The target is a DUF3194 domain-containing protein from the TACK group.

Target sequence: MSLVNPYLKVKLVVELGFPELTTKQIESLCSTAENAARKYILSKVSNKYIDRLDISVEADGSKPVNVTIEIDLILACQTKNVDAEALVKEAVNEAHKTTENFLRKIK

Starting minibinder sequence: MDLKFFLKLLKKKGRLRRRMSIKYYQDEDGDLYALIGPGIIEFTDEDGNTYVYIKKEEKLIKLN

Predicted starting complex, target first:
Amino acid sequence: MSLVNPYLKVKLVVELGFPELTTKQIESLCSTAENAARKYILSKVSNKYIDRLDISVEADGSKPVNVTIEIDLILACQTKNVDAEALVKEAVNEAHKTTENFLRKIK
Amino acid sequence: MDLKFFLKLLKKKGRLRRRMSIKYYQDEDGDLYALIGPGIIEFTDEDGNTYVYIKKEEKLIKLN
Repeated sequence: MSLVNPYLKVKLVVELGFPELTTKQIESLCSTAENAARKYILSKVSNKYIDRLDISVEADGSKPVNVTIEIDLILACQTKNVDAEALVKEAVNEAHKTTENFLRKIK
Repeated sequence: MDLKFFLKLLKKKGRLRRRMSIKYYQDEDGDLYALIGPGIIEFTDEDGNTYVYIKKEEKLIKLN
């Protein structure tokens, strides 16, 4: 039964709770989110200016699914027109957006 | 080492670390609800309307 009232939908979903992911789905989710974050960063900064780029994606397949994305970025030098703080924030957001799309598809 | 000088060196290297965790609930229709803070849930319906639900105030806010 589909609820039209968004207030009732959010209250009900918290009580009933999905999804539950298989190990294979967790591996695919983490790989997809990591690639999205990496691709976003490399679209803005050439690899030769990156001293370190570590991306960690963890997903707990319990109800609810807890997705943690961590990016550790070290640039070789502070180049002009590169806001490293905004870049990392945007990349984390892009990876979470990718995670949301992934979760919607496995329904 | 002078703290101001040390901080200046850190800025020149452009180091940043960011960690963000989101808990996702999903209903039977596949719609996602993101727990973005204590008692704060963000979700978007199929028509593209985005809402924030604040549990402590029992308040639903439409963002768009």

All structures and binding outcomes here come from computation, and none has been measured.

## Y25S

Binder Y25 lies in the first strand, against target V13, V14, G17 and P64. What happens when Y25S removes its ring?

Prediction: The mutant scores below the parent sequence, which is kept. No reliable bound arrangement emerges, so the new contacts are unknown. Serine is probably too small and polar to cover this largely nonpolar patch.

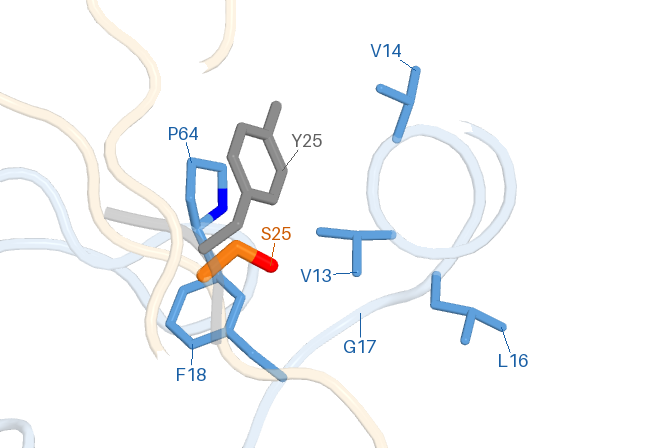
Y25S is shown with target V13, V14, G17 and P64, with the old side chain gray, the new one orange and target residues blue. The close-ups each come from a single predicted structure, whose polar contacts are dashed; a bond that most other predictions lack is treated as absent in the text.

## R15W

In the same binder strand, R15 forms a salt bridge with target D72 and rests against target I74. How does the large aromatic group of R15W fare here?

Prediction: It scores far below the parent sequence and is dropped. The binder cannot be placed with confidence. Tryptophan has no charge to pair with the aspartate, and its rigid bulk may also fit poorly.

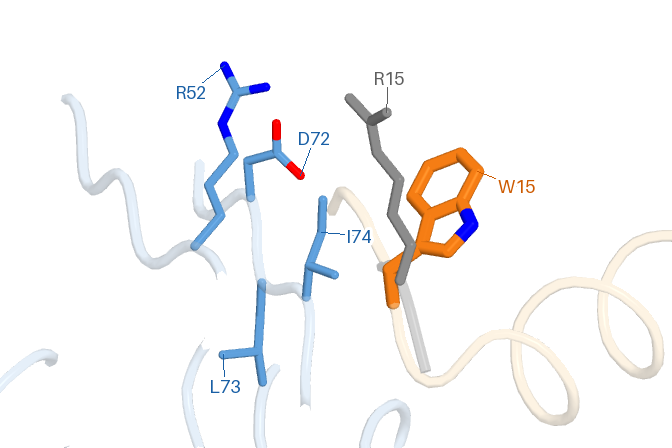
R15W is shown beside target R52, D72, L73 and I74.

## R15T

Threonine is small and generally comfortable in strands. Can R15T stand in for the binder arginine that reaches target D72 and I74?

Prediction: This mutant scores below the parent sequence, again without a dependable model of the complex, and R15 stays. Since both a large and a small neutral replacement lose ground, arginine's charge and reach are likely what matter.

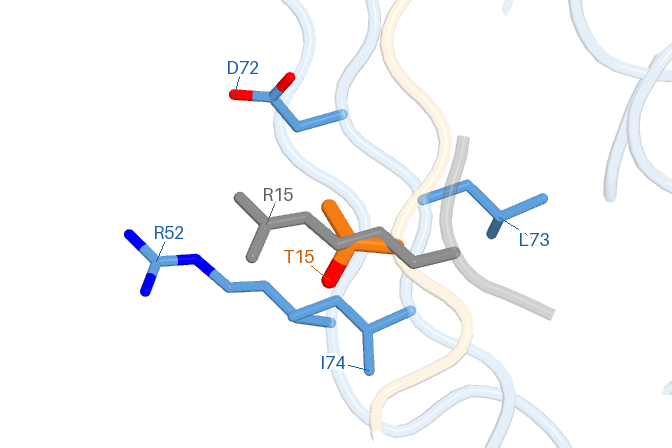
R15T appears with target R52, D72, L73 and I74.

## K23V

Binder K23, also in the first strand, lies against target P64 and N66. What does the short, branched side chain of K23V do?

Prediction: The mutant scores far below the parent sequence, so lysine remains. Its position on the target is too uncertain to read contacts from. Valine favors strands, but may lack the length and polar tip that suit this site.

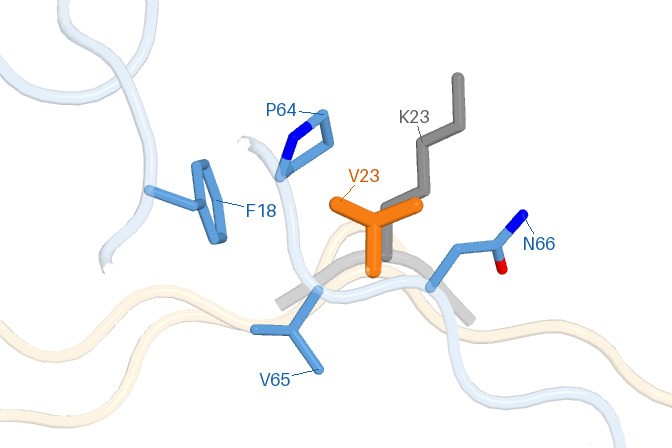
K23V is drawn with target F18, P64, V65 and N66.

## R17K/I22F/Q26W

Along the binder's first strand, R17 forms a salt bridge with target E70, while I22 pairs its backbone with target V67 and touches target H96. Binder Q26 meets target F18 and P19 and hydrogen bonds to the backbone of target L103. What follows from R17K/I22F/Q26W?

Prediction: The combination scores far below the parent sequence and is discarded. It yields no trustworthy complex. The added rings could crowd the interface, or lysine could pair less well with the glutamate, but no substitution can be singled out.

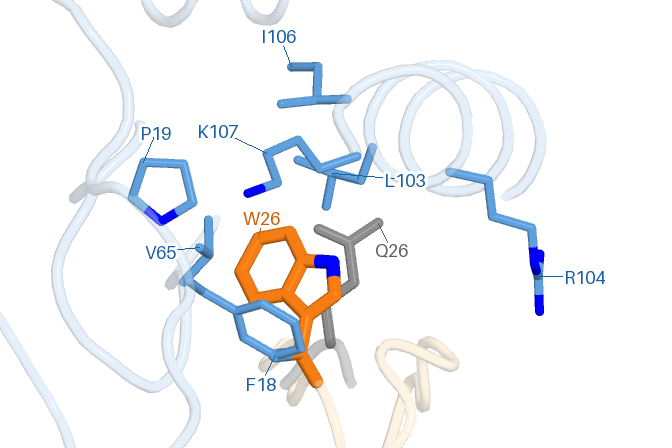
Q26W is shown among target F18, P19, V65, L103, R104 and K107.

## F43S

From the binder's second strand, F43 touches target P6 and V10. How does the design respond to F43S?

Prediction: It scores below the parent sequence, and F43 is retained. Serine makes no lasting target contact. Binder Q26 loses its hydrogen bond to target L103, and binder D27 loses its contacts with target K9 and V13, although binder L63 and N64 now reach target E100 and R104, respectively. Removing the nonpolar ring may let the binder shift.

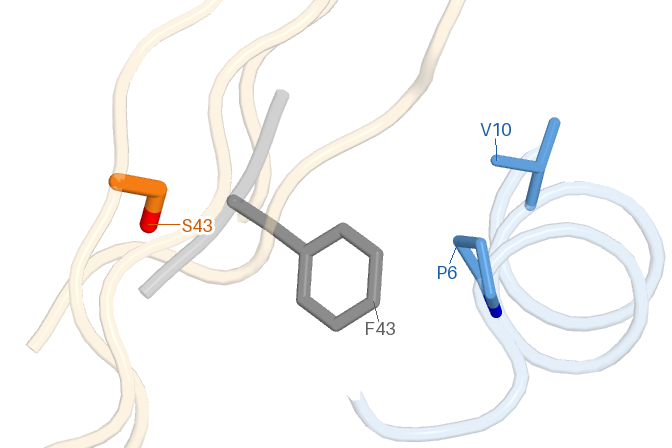
F43S is pictured with target P6 and V10.

## G37Q/P38Q/L63F

Binder G37 and P38 sit in the second strand and L63 in a loop at the chain's end, none in steady contact with the target. What does G37Q/P38Q/L63F change?

Prediction: The mutant scores far above the parent sequence and replaces it. F63 lies against target E100 and R104 and makes a backbone hydrogen bond to the latter, while neither glutamine settles on the target. Binder L10 and R18 gain contact with target E85, the arginine through a salt bridge, and binder E28 reaches target L16. Meanwhile, binder R18 leaves target V92 and binder M20 leaves target H96.

The ring may anchor the chain's end on the target helix, and replacing glycine and proline, both poor strand formers, may steady the binder's sheet. These contributions cannot be separated.

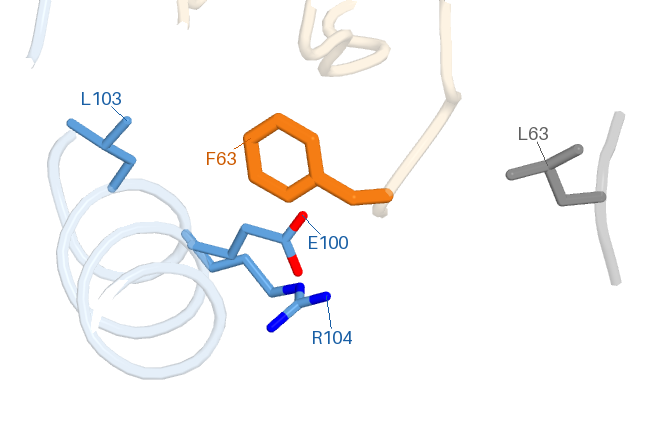
L63F is shown with target E100, L103 and R104, with the old binder laid onto the new pose.

## R18Y

Binder R18 pairs its first-strand backbone with target I71, forms a salt bridge with target E85 and touches target V88 and K89. What comes of trading its charge for a ring in R18Y?

Prediction: The mutant scores about level with the parent sequence, which keeps R18. Tyrosine loses the salt bridge, preserves the other contacts and adds target V92. The extra nonpolar contact may offset the lost charge pair.

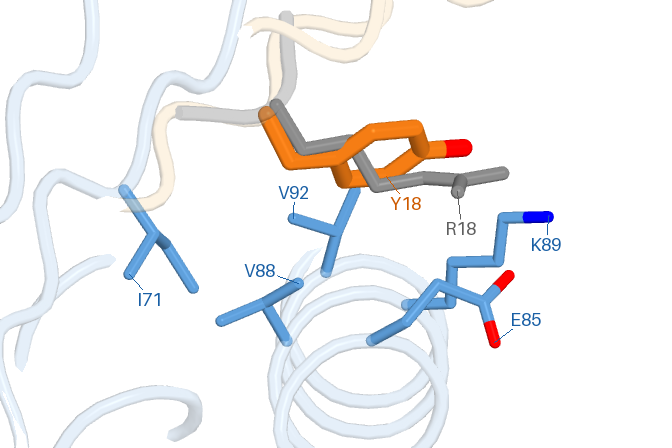
R18Y appears beside target I71, E85, V88, K89 and V92.

## K13E

Binder K13, in the loop before the first strand, now only grazes target L75 and A76. Does reversing its charge with K13E matter?

Prediction: The mutant scores below the parent sequence and is set aside. Glutamate just brushes target C77, and binder R17 gains a salt bridge with target D72. These contacts do not explain the decline.

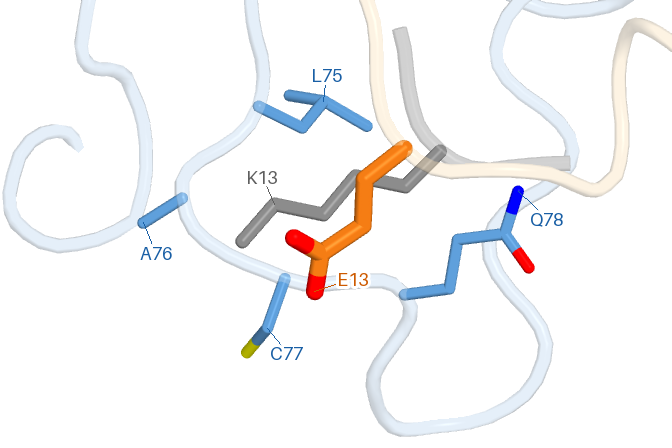
K13E is drawn near target L75, A76, C77 and Q78.

## I22F/Y24L/Q26E

Binder I22 and Y24 pair their backbones with target V67 and V65. Among the side chains, I22 touches target H96, Y24 hydrogen bonds to that histidine and lies against target V67, T99 and L103, and binder Q26 touches target F18. How does I22F/Y24L/Q26E compare?

Prediction: It scores far below the parent sequence and is not carried forward. The backbone pairing survives, F22 adds side-chain contact with target V67 and I69, and E26 trades target F18 for a salt bridge with target K107. L24 touches target V65 and L103 but loses the histidine hydrogen bond and target T99.

Losing tyrosine's reach and hydroxyl is a plausible cause. However, I22F also appears in the earlier combination that scores far below its parent sequence, and neither mutant isolates it.

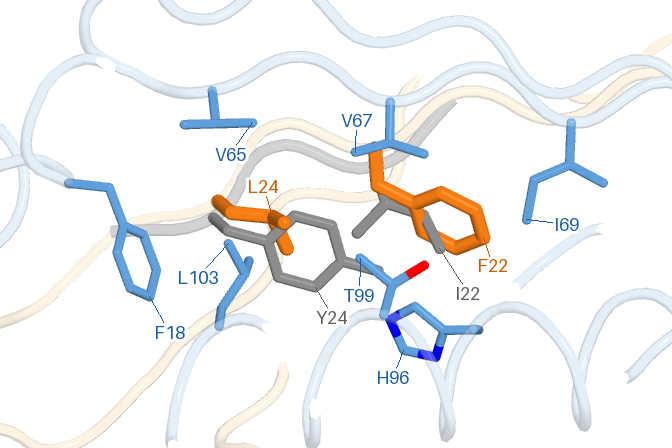
Y24L and I22F are shown with target V65, V67, I69, H96, T99 and L103.

## L16I

Early in the first strand, binder L16 pairs its backbone with target L73 and sits against target A84, E85 and V88. What if L16I moves the side chain's branch point?

Prediction: The two score about the same, and the parent sequence stays. Isoleucine loses target V88 but holds the other contacts, suggesting some tolerance in nonpolar shape here.

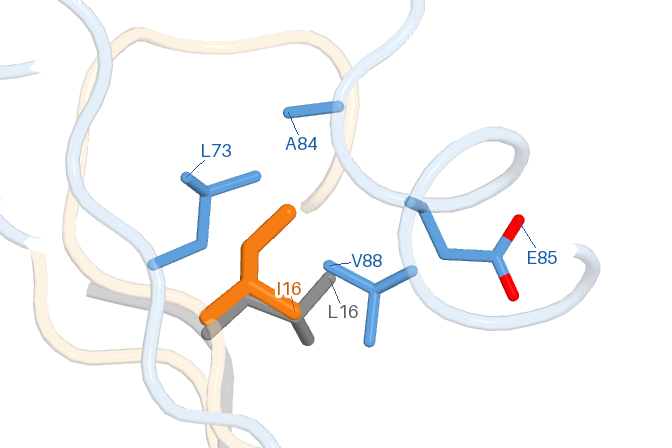
L16I is pictured with target L73, A84, E85 and V88.

## Y33W

Binder Y33, in the second strand, leans on target K9 and V13. What is the effect of enlarging its ring with Y33W?

Prediction: The mutant scores on a par with the parent sequence, so Y33 remains. Tryptophan keeps target V13 but not K9. Either ring may cover the valine adequately.

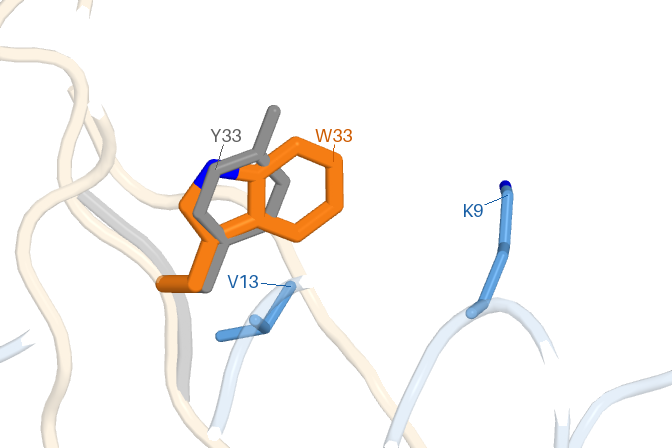
Y33W appears next to target K9 and V13.

## L32F

The neighboring binder residue, L32, touches target F18 and R104. How does an aromatic side chain fare in L32F?

Prediction: Scoring roughly even with the parent sequence, the mutant is not adopted. Phenylalanine keeps those contacts and adds target L103. Leucine may already supply the nonpolar surface this site can use.

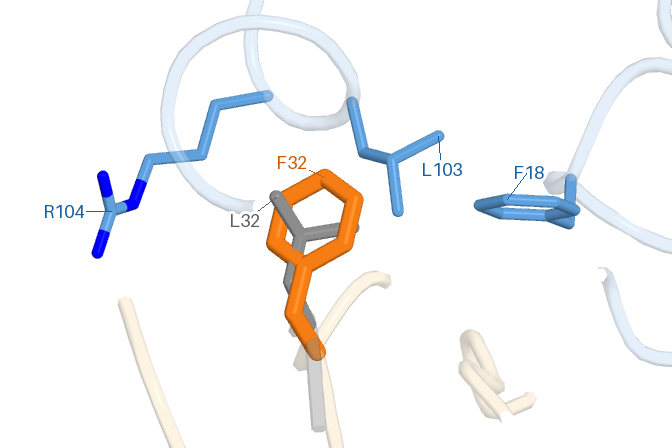
L32F is shown with target F18, L103 and R104.

## G39E

Binder G39, in the second strand, has no stable contact with the target. What happens when G39E gives it a charged side chain?

Prediction: The mutant scores above the parent sequence, and G39E is carried forward. E39 makes no steady target contact either. Binder K23 now hydrogen bonds to target N66 instead of simply resting on it. Binder R15 loses its packing against target D72, binder S21 loses its hydrogen bond to target T68, and binder R18 comes near the like charge of target K89.

These mixed changes do not clearly explain the gain. Replacing a flexible glycine may stiffen the strand.

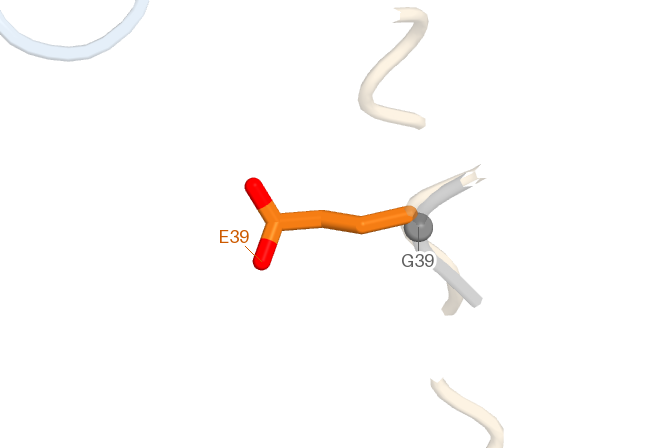
G39E is shown with no target residue close enough to be drawn.

## L10A

In the binder's helix, L10 rests against target E85. What does shortening it with L10A do?

Prediction: This mutant scores above the parent sequence and takes its place. Alanine scarcely reaches the glutamate. Binder K13 gains contact with target C77 and binder I22 with target I69, while binder L16 loses target V88. A bulky nonpolar group is a poor partner for a carboxylate, and trimming it may let the binder settle more comfortably.

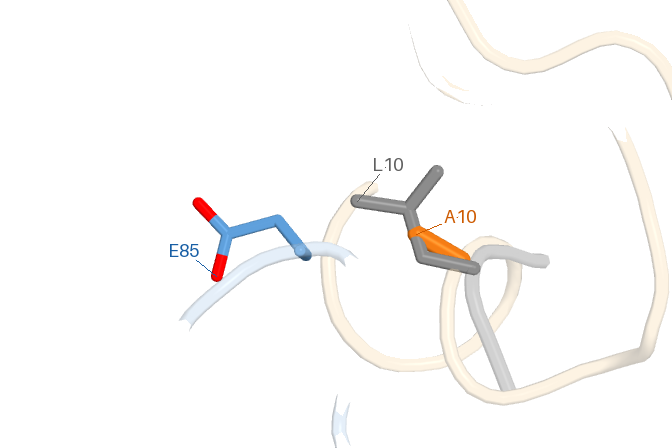
L10A is drawn beside target E85.

## A10G/R18K/I36M

Binder A10 lightly touches target E85, and binder I36, in the second strand, just reaches target H96. Binder R18 pairs its backbone with target I71, forms a salt bridge with target E85 and now lies across target V88, K89 and V92. What results from A10G/R18K/I36M?

Prediction: The mutant scores far below the parent sequence, which stands. G10 gains a backbone hydrogen bond with target A84, and M36 has no lasting target contact. K18 keeps only the backbone pairing and target V88. Binder K11 still touches target D83 but loses their salt bridge. Binder I22 leaves target I69 and binder K23 loses its hydrogen bond to target N66, while binder L16 and S21 regain target V88 and T68, respectively.

Lysine's reduced contact and glycine's tendency to loosen helices are both plausible causes, though no substitution is tested alone.

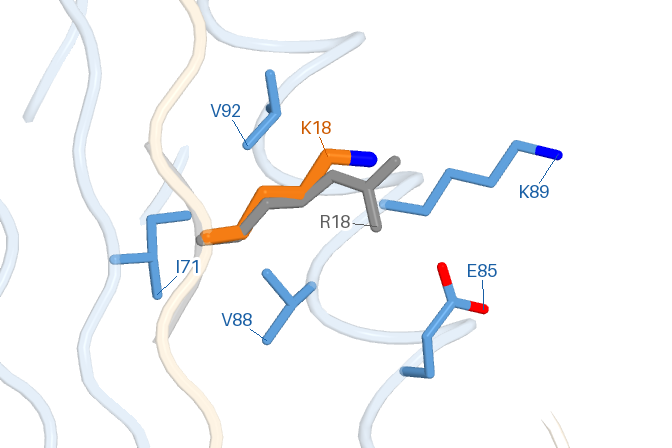
R18K is shown with target I71, E85, V88, K89 and V92.

## What the target wants

The best design overall is L10A/G37Q/P38Q/G39E/L63F. It scores far above the starting sequence, and its interface is predicted with confidence.

Final sequence: MDLKFFLKLAKKKGRLRRRMSIKYYQDEDGDLYALIQQEIIEFTDEDGNTYVYIKKEEKLIKFN

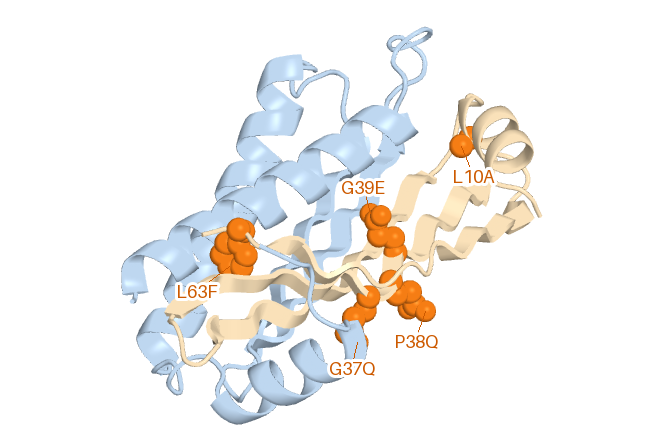
The whole final complex is shown with the target pale blue, the binder pale orange and the side chains that differ from the start as orange spheres.

The predictions favor a binder strand that extends the target's sheet, with the backbones of binder L16, R18, M20, I22 and Y24 paired to target L73, I71, I69, V67 and V65. Along that strand, they favor a long positive side chain at 15 for target D72, lysine at 23 for target P64 and N66, and an aromatic ring at 25 for target V13 and V14. Tyrosine at 24, reaching target H96, and phenylalanine at 63, against target E100, L103 and R104, also appear useful, though both are tested only in combinations.

There is latitude at other binder positions: leucine or isoleucine at 16, arginine or tyrosine at 18, leucine or phenylalanine at 32, and tyrosine or tryptophan at 33. Alanine is preferred to leucine at 10, and glutamate to glycine at 39. Removing glycine and proline at 37 and 38 may help as well.

The predictions argue against tryptophan or threonine at binder position 15, valine at 23, glutamate at 13, and serine at 25 or, at least in the starting design, at 43. They also disfavor each tested combination that alters the pairing strand. Every retained substitution lies outside that strand, so the favored approach is to preserve it and refine the structure around it.